Interviewer: The target is a DUF6471 domain-containing protein from Pseudodesulfovibrio: MPDDTKKHWCNEARGILNAQLKRQGITHEELVHRLAEISVLETQASIANKLCRGTFSAAFLLQVLMVTAPKEQKVVSITILDQAICA

The starting nanobody, numbered sequentially along its chain, is: QVQLVESGGGSVQAGGSLRLSCAASGVPGDIIVMGWFRQAPGKQREFVAAIHLEDGGTYYADSVKGRFTITRDNAKNTMYLQMDSLKPEDTAVYYCNAAFKEGADDYERYWGQGTQVTVSS

Predicted starting complex, target first:
């Protein structure tokens, strides 16, 4: 079931970034501007595709988390829920 | 081999104009976005402007909006930066940057060598 497993982790990855953008109220257009400030040129179409697929690089994940974190937050963290814990 | 070559830099009086060019060659895939960054002595490199090659969308730093215009020539993989109403604060080395797609989500990024722009009072 390798494709199902890859799809699951891609959904987790894109879910992390989509939730962060929603929590911070950051549009794809604003994300383009913030990434440019750290010398990472992107397009709204490219961001939308990456967030749709969840197959983006770990570098992209880190870049987005860094530019969308609240300014007072010195540490960026990721929460992945273990489904067994909820049982 | 990928090369980005900047040209058009020089010296100009405040209020003057310059046009920078960046030509990309040896690109193995589609260029997604091209842009300009600049670095003044003792300062961090900062974003200036970018253009999306698929839809022609443009983005500018607030400090240059209304004065700089980025355009491209699709046939030549070349972008241009028209710089009008230049100020001494615009003095910097200007660098071309491009991102191109080698796979679905694999982007490679390249820098040019830079071209000096000097604006005198």
């Amino acid at each position: 079931m390798p494709d199902d497993t890859k799809k699951h982790w891609c959904n987790e990855a894109r879910g992390i970034l989509n939730a962060q953008l929603k929590r911070q109220g950051i549009t794809h257009e604003e994300l383009v501007h913030r990434l440019a400030e750290i010398s990472v040129l992107e397009t709204q179409a490219s961001i939308a595709n990456k967030l749709c697929r969840g197959t983006f690089s770990a570098a992209f994940l880190l870049q987005v988390l860094m530019v969308t974190a609240p300014k007072e937050q010195k540490v960026v963290s990721i929460t992945i829920l273990d489904q067994a814990i909820c049982a | 081999q990928v090369q980005l070559v900047e040209s058009g830099g020089g010296s100009v009086q405040a209020g003057g104009s310059l046009r920078l060019s960046c030509a990309a060659s040896g690109v193995p895939g589609d260029i997604i976005v091209m842009g300009w960054f600049r670095q003044a002595p003792g300062k961090q490199r900062e974003f200036v402007a970018a253009i999306h090659l698929e839809d022609g969308g443009t983005y500018y730093a607030d400090s240059v909006k209304g004065r700089f215009t980025i355009t491209r020539d699709n046939a030549k993989n070349t972008m241009y930066l028209q710089m009008d109403s230049l100020k001494p604060e615009d003095t910097a080395v200007y660098y071309c940057n491009a991102a191109f797609k080698e796979g679905a989500d694999d982007y490679e990024r390249y820098w040019g060598q830079g071209t000096q722009v000097t604006v005198s009072s």

Designer: Every structure and outcome here is a computer prediction, with nothing measured in a lab.

Interviewer: The first trial is H52Y+Y59D+A104Q. On the target, the binder's His52 contacts Glu42 and Thr43, its Tyr59 meets Val32, Gln44 and His33, and its Ala104 backbone hydrogen-bonds to Arg53. What happens?

Designer: This is expected to hurt, so the start remains the parent sequence. No reliable binding arrangement emerges. Aspartate may cover the target's helix less well than tyrosine's ring.

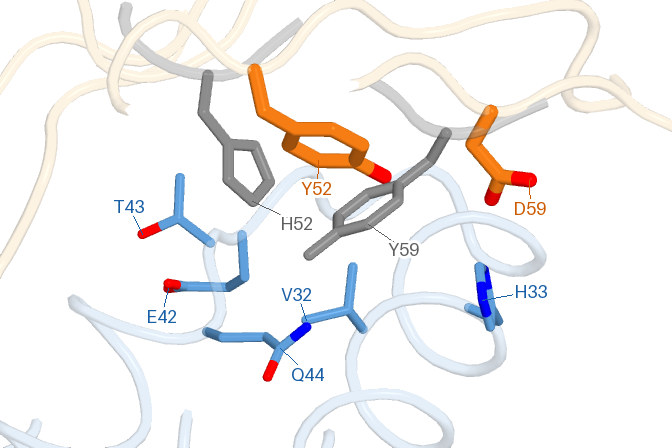
H52Y+Y59D near target Val32, His33 and Thr43, with old side chains gray, new ones orange and target residues blue. Throughout, dashed lines are the polar contacts of just the one model drawn; the text goes by what most predictions agree on, which may be fewer bonds.

Interviewer: And H52R+Y59I+A104W, replacing the same residues with the same contacts?

Designer: That is expected to hurt badly. The nanobody's placement is uncertain, and I can't separate added bulk from the loss of its Tyr59.

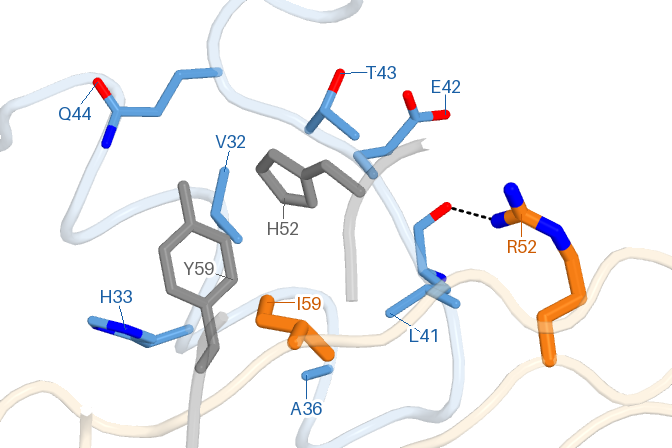
Y59I+H52R beside target Val32, His33, Thr43 and Gln44.

Interviewer: H52E+G103S+A104D revisits two of those positions and adds Gly103, which has no steady target contact.

Designer: It is expected to help, and becomes the parent sequence. Binder Glu52 rests against target Thr43, Ser103 stays free, and Asp104 keeps the backbone bond to target Arg53. Binder Val33 gains target Thr43, while Tyr59 shifts from target His33 toward Gln44. Added negative charge may suit Arg53's surroundings, though no replacement is isolated.

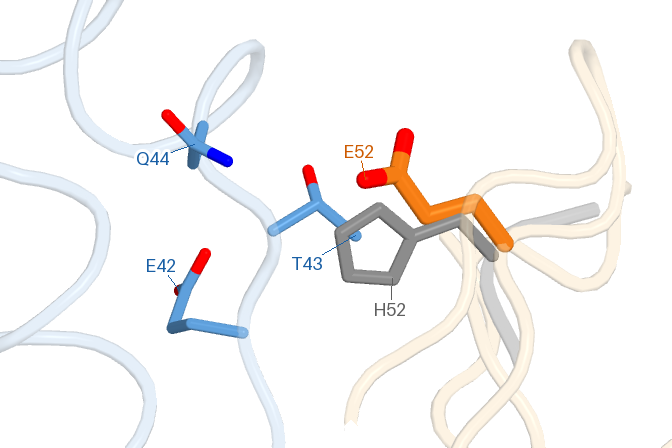
H52E beside target Glu42, Thr43 and Gln44.

Interviewer: What about A50G+Y107N+R109Y? Ala50 grazes target Leu41, Tyr107 hydrogen-bonds to target Ser46, and Arg109 bonds to Leu41's backbone and salt-bridges target Glu42.

Designer: Those replacements are expected to hurt. Gly50 has no steady contact, Asn107 bonds to target Glu42, and Tyr109 lies against target Val40 and Leu41, keeping the backbone bond. Binder Tyr59 loses some contact with target Gln44, which may contribute.

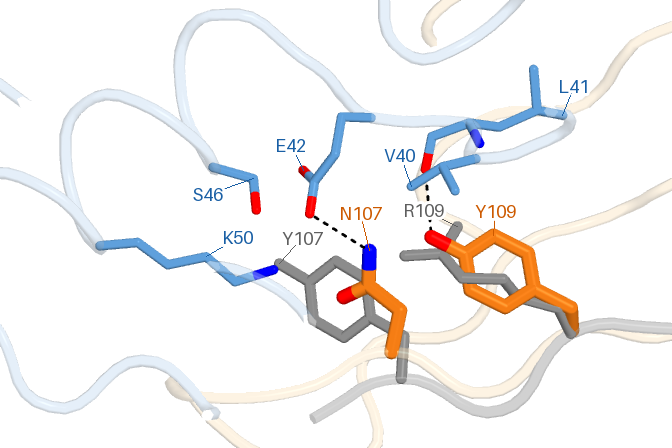
R109Y+Y107N near target Val40, Leu41, Glu42 and Ser46.

Interviewer: E52D+Y107Q+R109H changes that tyrosine and arginine again, plus the glutamate against target Thr43.

Designer: Little difference is expected, so the parent sequence stays. Asp52 hydrogen-bonds to target Thr43, Gln107 to target Glu42 and Ser46, and His109 leans on target Leu41. The new bonds may offset those the arginine made.

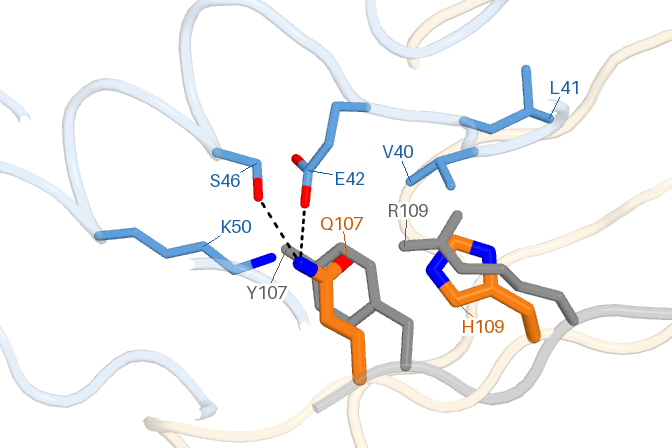
Y107Q+R109H near target Leu41, Glu42 and Ser46.

Interviewer: In I32D+G57A+F100W, Ile32 only brushes target Thr43, and the other two have no steady contact. How does it fare?

Designer: This trial is expected to help, and all three join the parent sequence. The new residues touch no more than the old. However, binder Phe47 moves from target Leu41 to His33 and Glu37, and binder Glu52 takes over Tyr59's bond to the target's Gln44 backbone. The effect may be indirect, through loop shape.

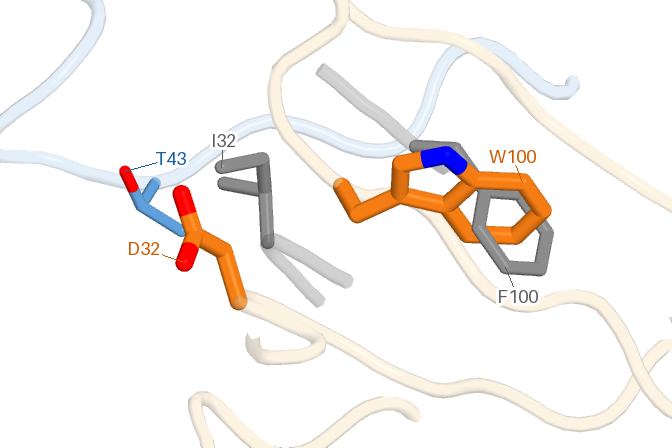
I32D+F100W with target Thr43.

Interviewer: Next is D32S+E52P+Y107I. Asp32 grazes target Thr43, Glu52 contacts target Thr43 and Gln44, and Tyr107 now covers target Glu42, Thr43 and Ser46.

Designer: It is expected to hurt severely, leaving no dependable arrangement. Proline restricts the backbone and could distort the binder's CDR2 loop.

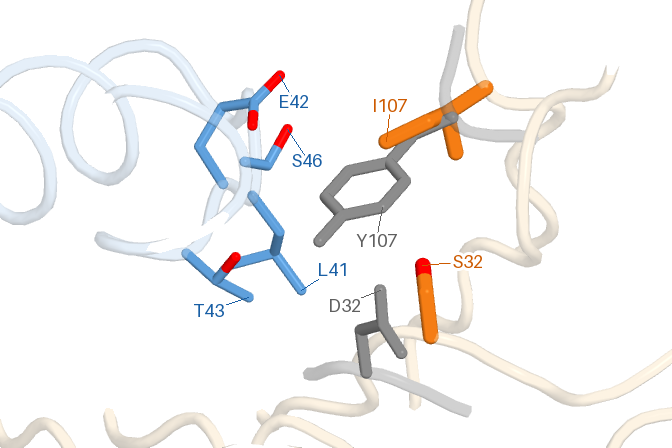
Y107I+D32S near target Glu42, Thr43 and Ser46.

Interviewer: And G35T+D105G+R109K? Gly35 skims target Leu41, Asp105 salt-bridges target Arg53 and bonds to Thr55, and Arg109 holds target Leu41 and Glu42.

Designer: Together they are expected to hurt greatly. The new contacts are unclear, but glycine has no side chain to offer target Thr55, and lysine may not reproduce arginine's spread of hydrogen bonds.

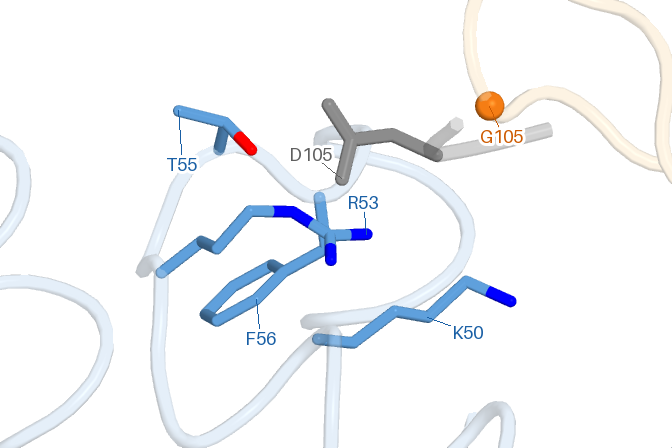
D105G, overlaid on the parent's pose, near target Arg53 and Thr55.

Interviewer: G29S+Y107Q+R109H combines a glycine lacking steady contact with the two binder residues beside target Glu42.

Designer: On this parent sequence, that is expected to hurt a lot. Ser29 stays free, Gln107 only skims the target, and His109 holds target Leu41 without a salt bridge. Glutamine's earlier hydrogen bonds are absent, so perhaps nothing compensates here.

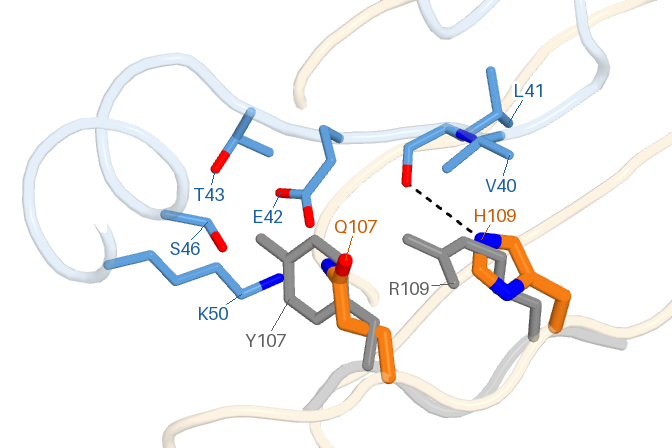
Y107Q+R109H beside target Leu41, Glu42, Thr43 and Ser46.

Interviewer: What of A99S+D105R+R109G? Ala99 brushes target Leu41, while Asp105 and Arg109 pair with target Arg53 and Glu42.

Designer: They are expected to hurt sharply, and no clear placement emerges. Both salt-bridging side chains are gone, and the new arginine may repel target Arg53.

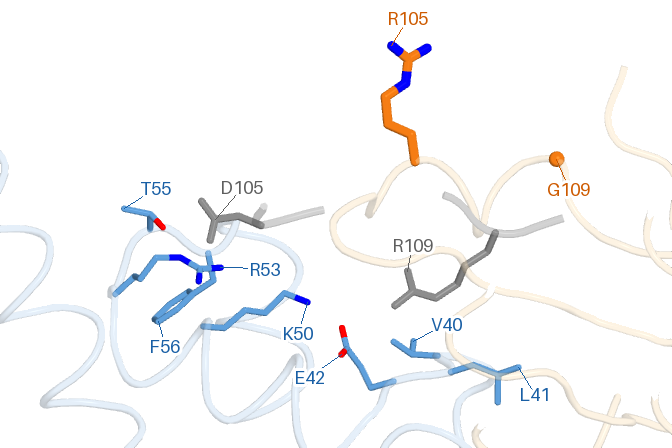
D105R+R109G, overlaid on the parent's pose, near target Glu42 and Arg53.

Interviewer: M34L+Y107Q+R109H takes the pair beside target Glu42 along with Met34, which grazes target Leu41.

Designer: This too is expected to hurt badly. There are no trustworthy contacts to read, but the repeated pair is the likelier cause.

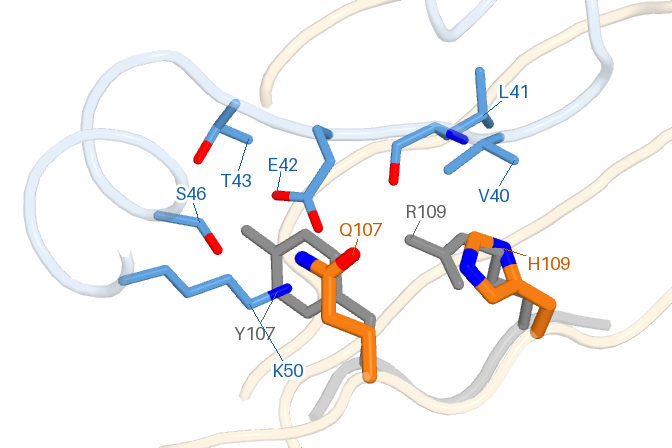
Y107Q+R109H with target Leu41, Glu42, Ser46 and Lys50.

Interviewer: How about N97G+D105N+Y107L? Asn97 sits against target Leu41, Asp105 holds target Arg53 and Thr55, and Tyr107 covers target Glu42, Thr43 and Ser46.

Designer: It comes out roughly neutral and isn't kept. Gly97 just brushes target Leu41, Asn105 keeps target Thr55 without the salt bridge, and Leu107 still covers target Glu42 and Ser46. Apparently neither the charge at 105 nor the ring at 107 is essential.

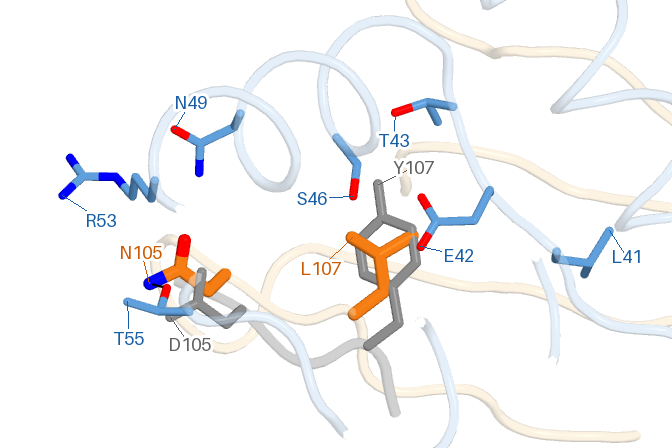
Y107L+D105N near target Glu42, Ser46, Arg53 and Thr55.

Interviewer: Take Y59I+D104N+R109Q. Tyr59 meets target Val32, His33 and Gln44, Asp104 bonds to target Arg53, and Arg109 holds target Leu41 and Glu42.

Designer: That set is expected to hurt heavily. Ile59 keeps the packing but cannot bond to target Gln44, Asn104 loses contact, and Gln109 bonds to the target backbone at Ser39 and Leu41, with no salt bridge. Binder Phe47 loses helix contacts while Asp106 reaches target Ser57, suggesting the whole interface shifts.

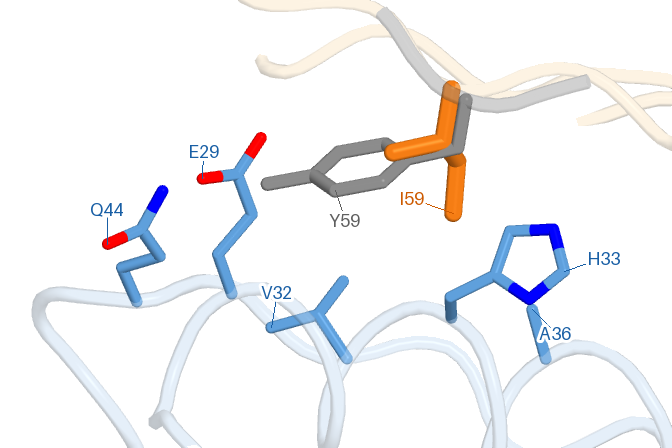
Y59I beside target Val32, His33 and Gln44.

Interviewer: And V33I+G35T+D104N? Val33 lies along target Leu41 to Thr43, Gly35 skims that leucine, and Asp104 bonds to target Arg53.

Designer: These are expected to hurt greatly, with the placement unresolved. Larger side chains may crowd target Leu41, though D104N could also matter.

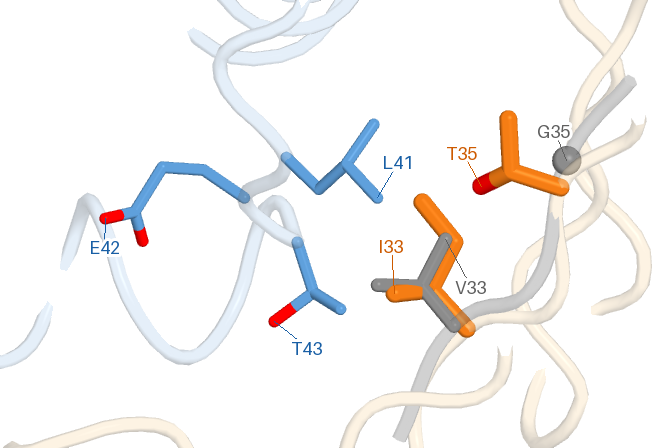
V33I+G35T beside target Leu41, Glu42 and Thr43.

Interviewer: D105N+Y107Q+R109H changes the aspartate at target Arg53 and Thr55, plus the pair beside target Glu42.

Designer: It is expected to hurt severely, and the contacts are uncertain. Since D105N is tolerated in another combination, suspicion again falls on the pair.

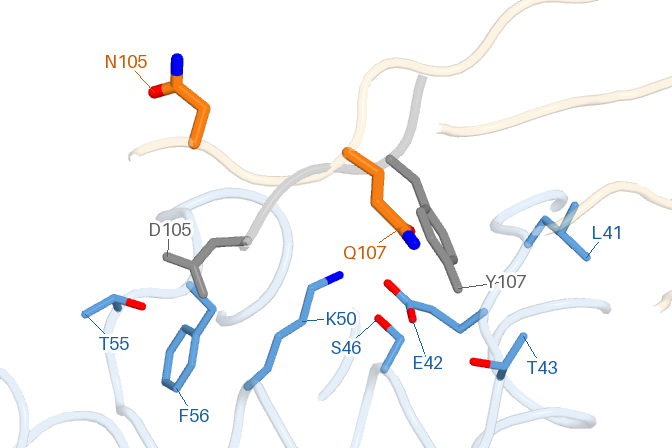
Y107Q+D105N near target Glu42, Ser46 and Thr55.

Interviewer: What about A50D+Y59H+D105Y? Ala50 grazes target Leu41, Tyr59 meets target Val32, His33 and Gln44, and Asp105 holds target Arg53 and Thr55.

Designer: The combination is expected to hurt badly, giving no reliable arrangement. A charge beside the target's leucine may be costly, as may disturbing the other two sites.

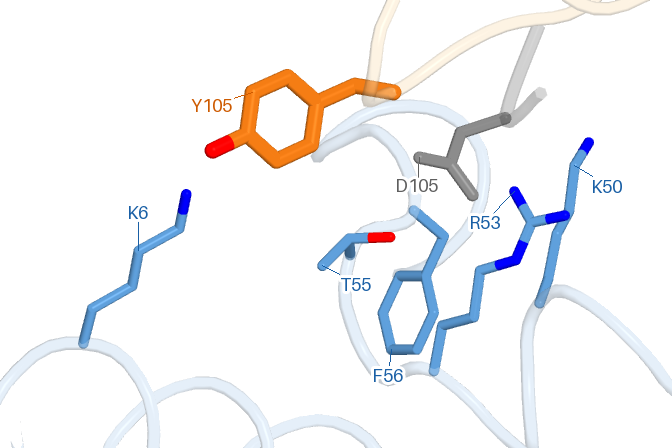
D105Y near target Lys50, Arg53 and Thr55.

Interviewer: Which design is best overall?

Designer: The one carrying I32D+H52E+G57A+F100W+G103S+A104D. Together these are expected to help greatly relative to the start, and the predicted interface is moderately confident. Its sequence is: QVQLVESGGGSVQAGGSLRLSCAASGVPGDIDVMGWFRQAPGKQREFVAAIELEDGATYYADSVKGRFTITRDNAKNTMYLQMDSLKPEDTAVYYCNAAWKESDDDYERYWGQGTQVTVSS

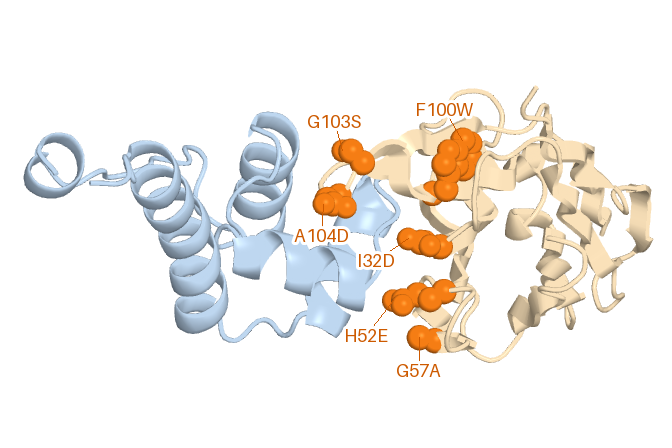
The final complex, with the target pale blue, the binder pale orange and side chains that differ from the start as orange spheres.

Interviewer: So what does this target want from a binder?

Designer: The predictions favor nonpolar cover for the target's Ser39 to Thr43 loop, from binder Val33, Phe37 and Trp111, with tyrosine or perhaps leucine at 107. They favor the binder's aromatic Phe47 and Tyr59 against the neighboring helix, with the tyrosine also bonding to target Gln44. Binder Arg109 suits the target's Glu42 and Leu41 backbone, and Glu52 suits target Thr43 and Gln44. Near target Arg53 and Thr55, they favor binder Asp104 and a short hydrogen-bonding side chain at 105.

They disfavor replacing binder Tyr59 or, in the final design, Arg109, and adding bulk or charge beside target Leu41. Because replacements come in groups, each preference is an inference, and a pair tolerated in one sequence can be costly in another.